The target is a YwqK family antitoxin from a toxin-antitoxin system of a Gemmatimonadota bacterium. Its binding site spans a set of strands and neighboring loops, where aromatic side chains lie among charged ones.

Target sequence: MTRSLLLVCGLFLGGHAALSAQAPLNFNELIERRGVYLLRGTLEPYTGPVVAMWDAVLVRERGTLLNGRWDGVHETYYFEGQLEVRESWRSGVLHGPFESFFREGAPSDKGTYRDGLLEGPYESHWSRAMTMSPHANHMPDMGPMGELAERGNYAAGQPCGEWYRWVPQDGGGLRAEDPITYAPCP

The starting design is a helical minibinder of 93 residues: IELKRVIFAILKLLDKYGGNDEELVKAKEYVYKRIMAYLSQADIPEEYEDLVDELEDTLENFVESEDVEEIKKYYDKALDIAKKIYKELEENS

All structures and outcomes here are computed predictions, untested by experiment. Each design is made from the best one so far, called the reference, and compared with it.

## Design 1: K16M

Binder Lys16, in helix 1, rests against target Glu84 and hydrogen-bonds to the Phe101 backbone. What does methionine do here?

It is predicted to improve binding, and K16M joins the reference. In a shifted pose, Met16 lies against target Tyr78, Phe102 and Arg103, and its backbone hydrogen-bonds to Arg103. A flexible, nonpolar side chain probably suits these aromatic neighbors.

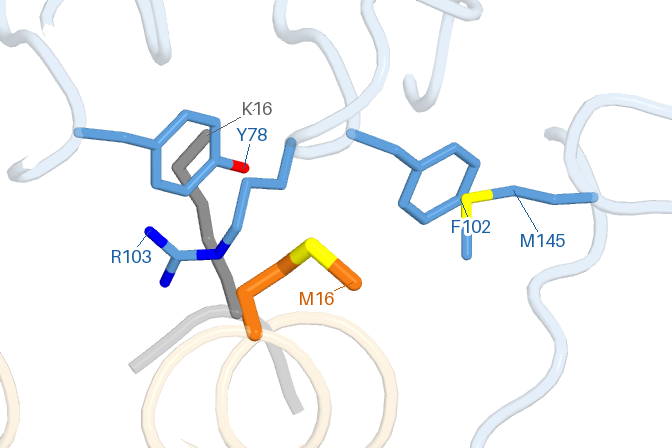
K16M with target Tyr78, Phe102, Arg103 and Met145; the old side chain is gray, the new one orange and target residues blue. Only one of the repeated predictions is pictured each time, with dashes for its possible hydrogen bonds; the description keeps to bonds found in a majority of the models.

## Design 2: R34Y

In helix 2, binder Arg34 forms a salt bridge with target Glu84. How does tyrosine compare?

Predicted affinity is far lower. Tyr34 finds no lasting contact and the binder sits differently, suggesting that the charge pair helps position helix 2.

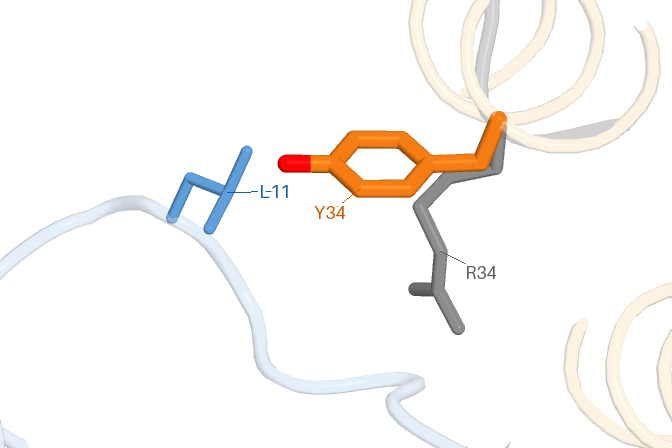
R34Y with target Leu11.

## Design 3: F8W+L13M

On helix 1, binder Phe8 meets target His125, Trp126 and Ala149, while binder Leu13 grazes target Glu84. What follows from tryptophan and methionine, respectively?

The design ranks far worse. Trp8 hydrogen-bonds to target Ser124 and touches Trp126, Met130 and Ala149; Met13 has no steady partner. The pose shifts, and binder Glu2 and Arg5 lose their hydrogen bonds to target Tyr182. The larger ring may displace the helix, but neither mutation is tested alone.

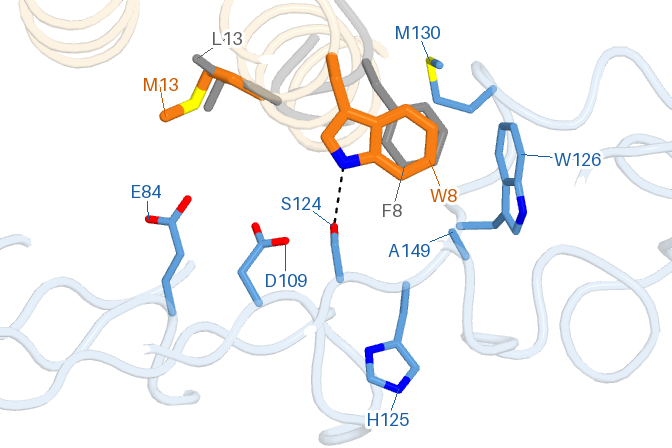
F8W+L13M with target Glu84, Ser124, His125, Trp126, Met130 and Ala149.

## Design 4: I1M+K12V

The binder's terminal Ile1 touches target Leu118. Its Lys12, in helix 1, pairs with target Asp109, lies against Phe102 and hydrogen-bonds to Ser108, Ser124 and the His125 backbone. How do Met1 and Val12 fare?

They bring a large predicted loss, and the binder cannot be placed reliably. Valine cannot reproduce lysine's polar network, a plausible cause although both residues change together.

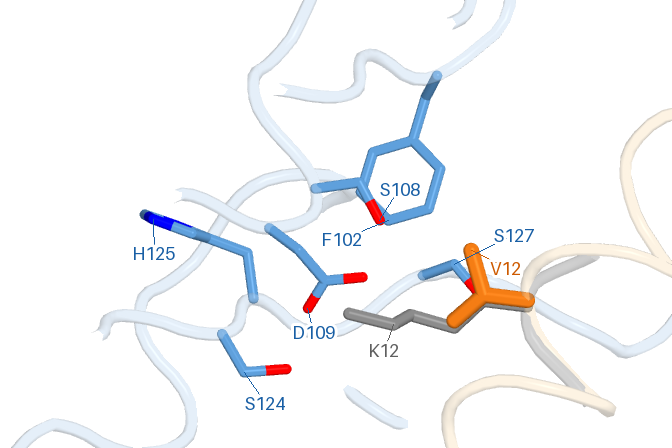
K12V with target Phe102, Ser108, Asp109, Ser124 and His125.

## Design 5: K12R+L79K

Binder Lys12, with its network around target Asp109, becomes arginine. Binder Leu79, in helix 4 and without a steady target contact, becomes lysine. What is the effect?

This is a far poorer predicted binder. Arg12 keeps the salt bridge and most hydrogen bonds, but the pose shifts, parting binder Phe8 from target His125 and binder Met16 from target Tyr78. Arginine's bulk may fit badly, or Lys79 may disturb the binder itself.

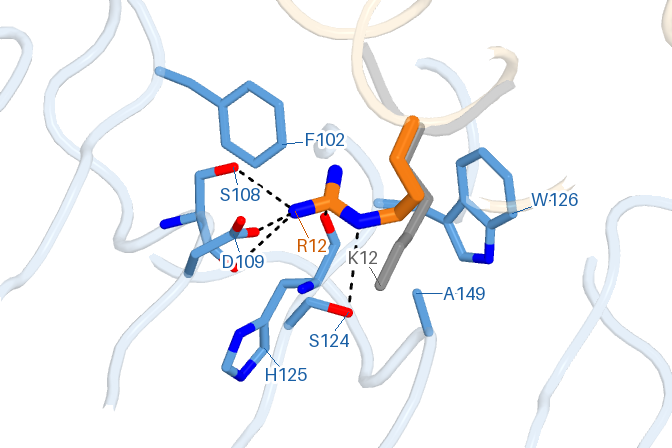
K12R with target Ser108, Asp109, Ser124, His125 and Trp126.

## Design 6: D76T

Binder Asp76, in helix 4, only brushes target His135. Where does a threonine variant rank?

It ranks far worse. Thr76 makes no persistent contact, and in the shifted pose binder Glu2 and Arg5 lose target contacts. The slight original contact does not explain so large an effect.

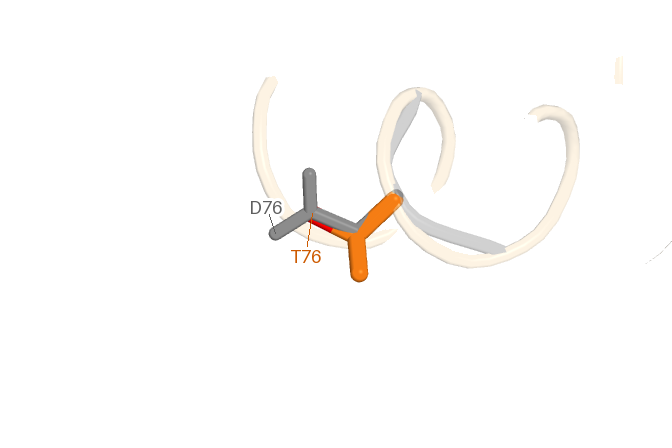
D76T, with no target residue near enough to draw.

## Design 7: A27N

Binder Ala27, in helix 2, sits against target Trp54. What happens with asparagine?

The mutation is predicted to impair binding severely. Asn27 has no stable target contact, and the binder adopts another pose. A larger, polar side chain probably fits poorly where a methyl group meets the indole ring.

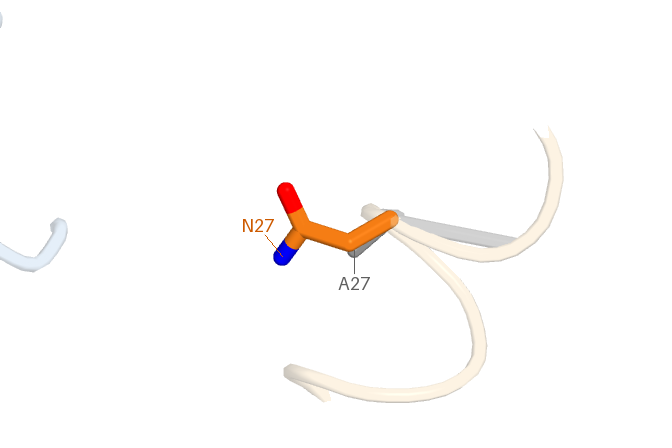
A27N, with no target residue close enough to show.

## Design 8: R5V+K12Q

Binder Arg5, in helix 1, pairs with target Glu150, leans on Trp163 and hydrogen-bonds to Tyr182. Binder Lys12 bonds to target Asp109 and its neighbors. How do valine and glutamine serve in their places?

Predicted affinity falls sharply, and no dependable pose emerges. Removing both positive charges likely costs both salt bridges, though this design cannot separate their contributions.

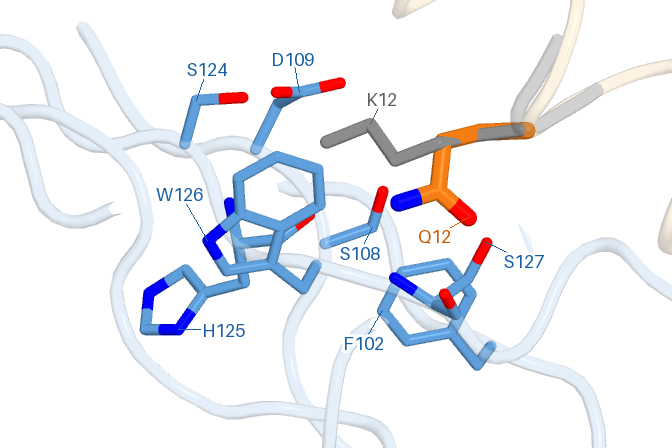
K12Q with target Phe102, Ser108, Asp109, Ser124 and His125.

## Design 9: K4E

Binder Lys4, in helix 1, lies near the similarly charged target Arg165. What does reversing its charge do?

The result is a large predicted loss. Glu4 forms a salt bridge with target Arg165, but in a different pose and close to target Glu177. It may simply exchange one repulsion for another on a surface of mixed charge.

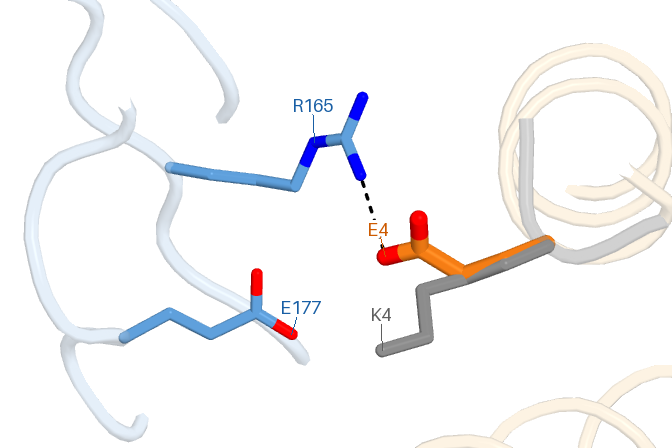
K4E with target Arg165 and Glu177.

## Design 10: F8I

The ring of binder Phe8 contacts target His125, Trp126 and Ala149. How does isoleucine perform there?

It makes a much poorer predicted binder. Ile8 holds no steady contact, and binder Arg5, Lys12 and Tyr86 lose hydrogen bonds to the target. Being hydrophobic seems insufficient: with design 3, this suggests a preference for phenylalanine's size and shape.

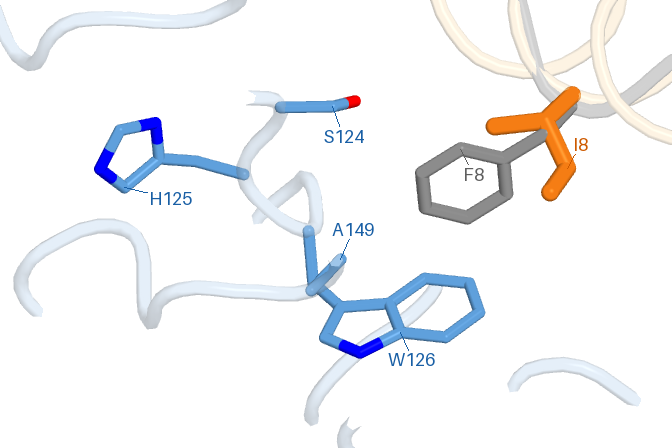
F8I with target Ser124, His125, Trp126 and Ala149.

## Design 11: E2R+E90I

Binder Glu2, in the opening loop, hydrogen-bonds to target Tyr182. Binder Glu90, in helix 4, pairs with target Arg165 near Glu177. What comes of Arg2 and Ile90?

Together they are predicted to impair binding greatly. The binder docks differently, with Arg2 now meeting target Arg60, Thr76 and Glu84, and Ile90 lacking a partner. Either glutamate may help hold the reference pose.

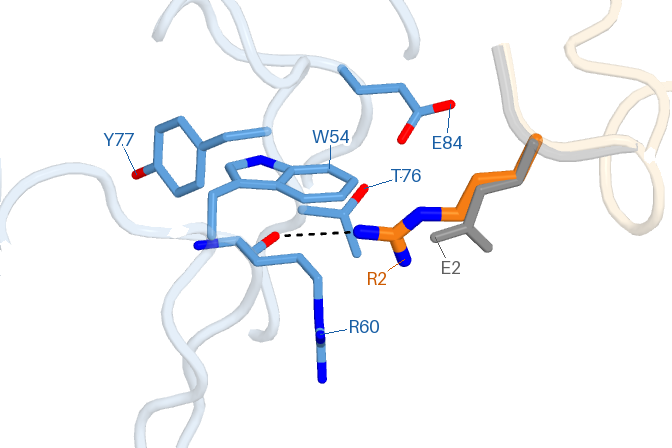
E2R with target Trp54, Arg60, Thr76, Tyr77 and Glu84.

## Design 12: I1M+N20Y

Binder Ile1 rests on target Leu118, and binder Asn20, in the loop after helix 1, skims target Phe79. How do methionine and tyrosine compare?

Predicted affinity is higher, and both mutations enter the reference. The pose shifts, with Met1 lightly touching target Leu118, Tyr122 and Tyr154, and Tyr20 lying against target Arg103. Aromatic rings pair well with arginine, which may explain the gain, but neither mutation is isolated. Met1's presence here also points toward K12V as the problem in design 4.

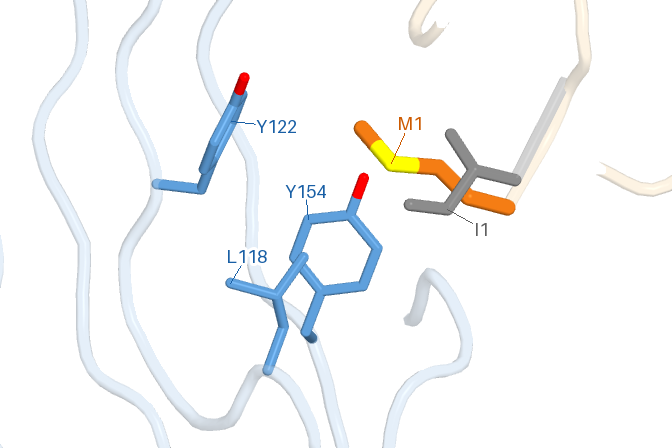
I1M with target Leu118, Tyr122 and Tyr154.

## Design 13: L79A

Binder Leu79, in helix 4, has no regular target partner. What does trimming it to alanine do?

Predicted binding is about the same, and the reference keeps leucine. Ala79 likewise makes no steady contact, so leucine's bulk appears dispensable. Whether lysine is tolerated here remains unresolved.

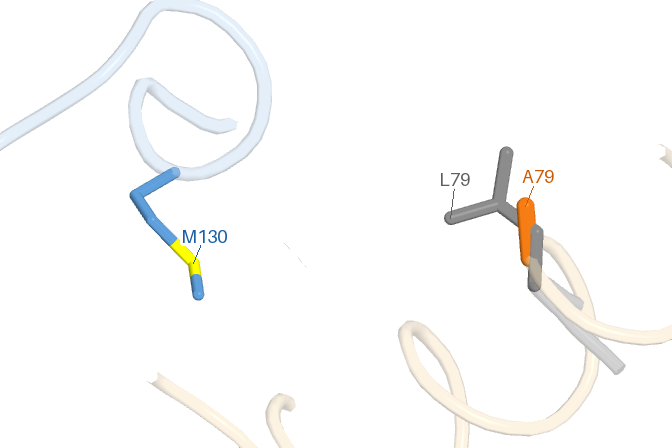
L79A with target Met130.

## Design 14: R5V

Binder Arg5 still engages target Glu150, Trp163 and Tyr182. What is the effect of valine alone?

The design ranks far worse. Val5 only grazes target Tyr122, Glu150 and Tyr154, the pose shifts, and binder Tyr86 loses its hydrogen bond to target Arg165. Arginine's reach and charge probably both matter.

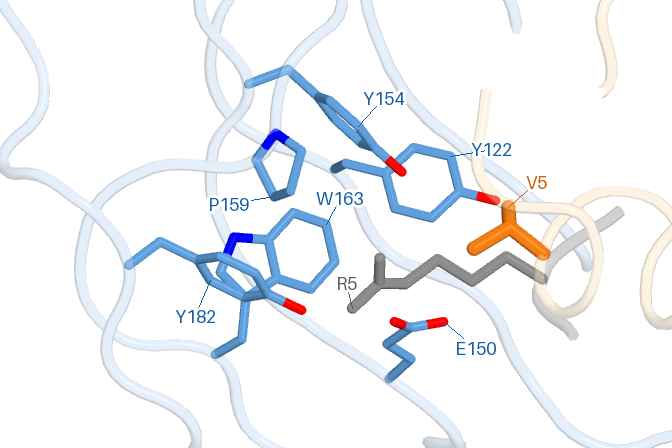
R5V with target Tyr122, Glu150, Tyr154, Trp163 and Tyr182.

## Design 15: K4R+Y30H

Binder Lys4 sits near target Arg165. Binder Tyr30, in helix 2, touches target Thr76 and Glu84 and hydrogen-bonds to the threonine. What do arginine and histidine bring?

They give a predicted gain, and both are kept. Arg4 forms a salt bridge with target Glu150 and lies against Arg165 despite their like charges. His30 retains tyrosine's neighbors but hydrogen-bonds to target Glu84 instead. Either new bond to a glutamate could be responsible.

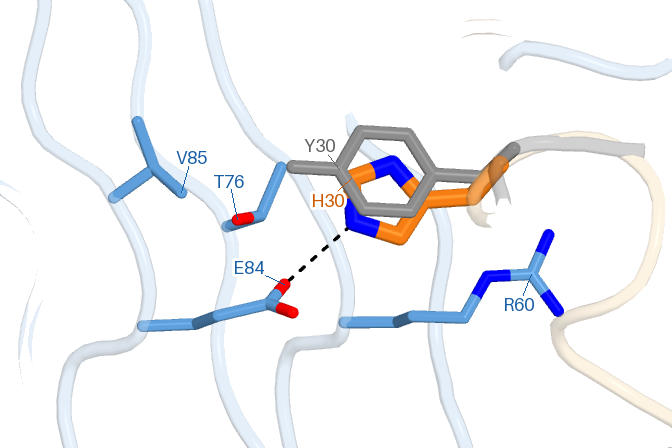
Y30H with target Arg60, Thr76, Glu84 and Val85.

## What the predictions favor

Design 15 is the best overall. It carries I1M+K4R+K16M+N20Y+Y30H and ranks far better than the start.

Final sequence: MELRRVIFAILKLLDMYGGYDEELVKAKEHVYKRIMAYLSQADIPEEYEDLVDELEDTLENFVESEDVEEIKKYYDKALDIAKKIYKELEENS

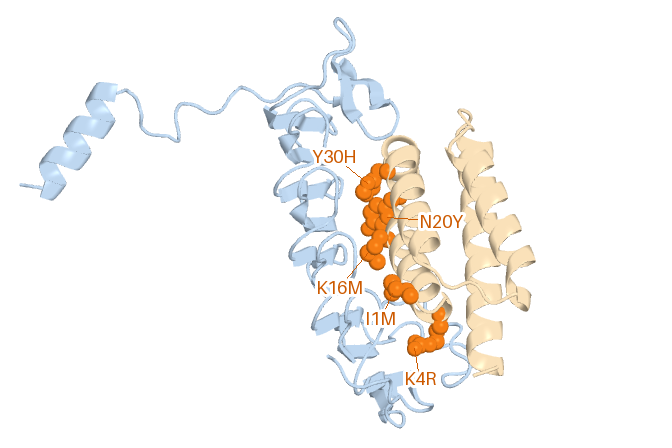
The final complex, with the target pale blue, the binder pale orange and side chains that differ from the start as orange spheres.

On binder helix 1, the predictions favor Arg5 reaching target Glu150, Phe8 against target Trp126 and Ala149, and Lys12 in the polar network around target Asp109. Nonpolar Met16 suits the patch formed by target Tyr78, Phe102 and Arg103. On helix 2, they favor small Ala27 against target Trp54 and positive Arg34 beside target Glu84. The binder's Met1, Arg4, Tyr20 and His30 are supported only in pairs, as is keeping Glu2 and Glu90.

The predictions argue against removing the positive charges at binder positions 5, 12 and 34, reshaping Phe8, putting a larger polar residue at 27 or making position 4 acidic. They also favor leaving binder Asp76 in place, although it hardly meets the target. A new contact is not enough in itself: the better predicted binders add contacts while keeping these anchors on both helices.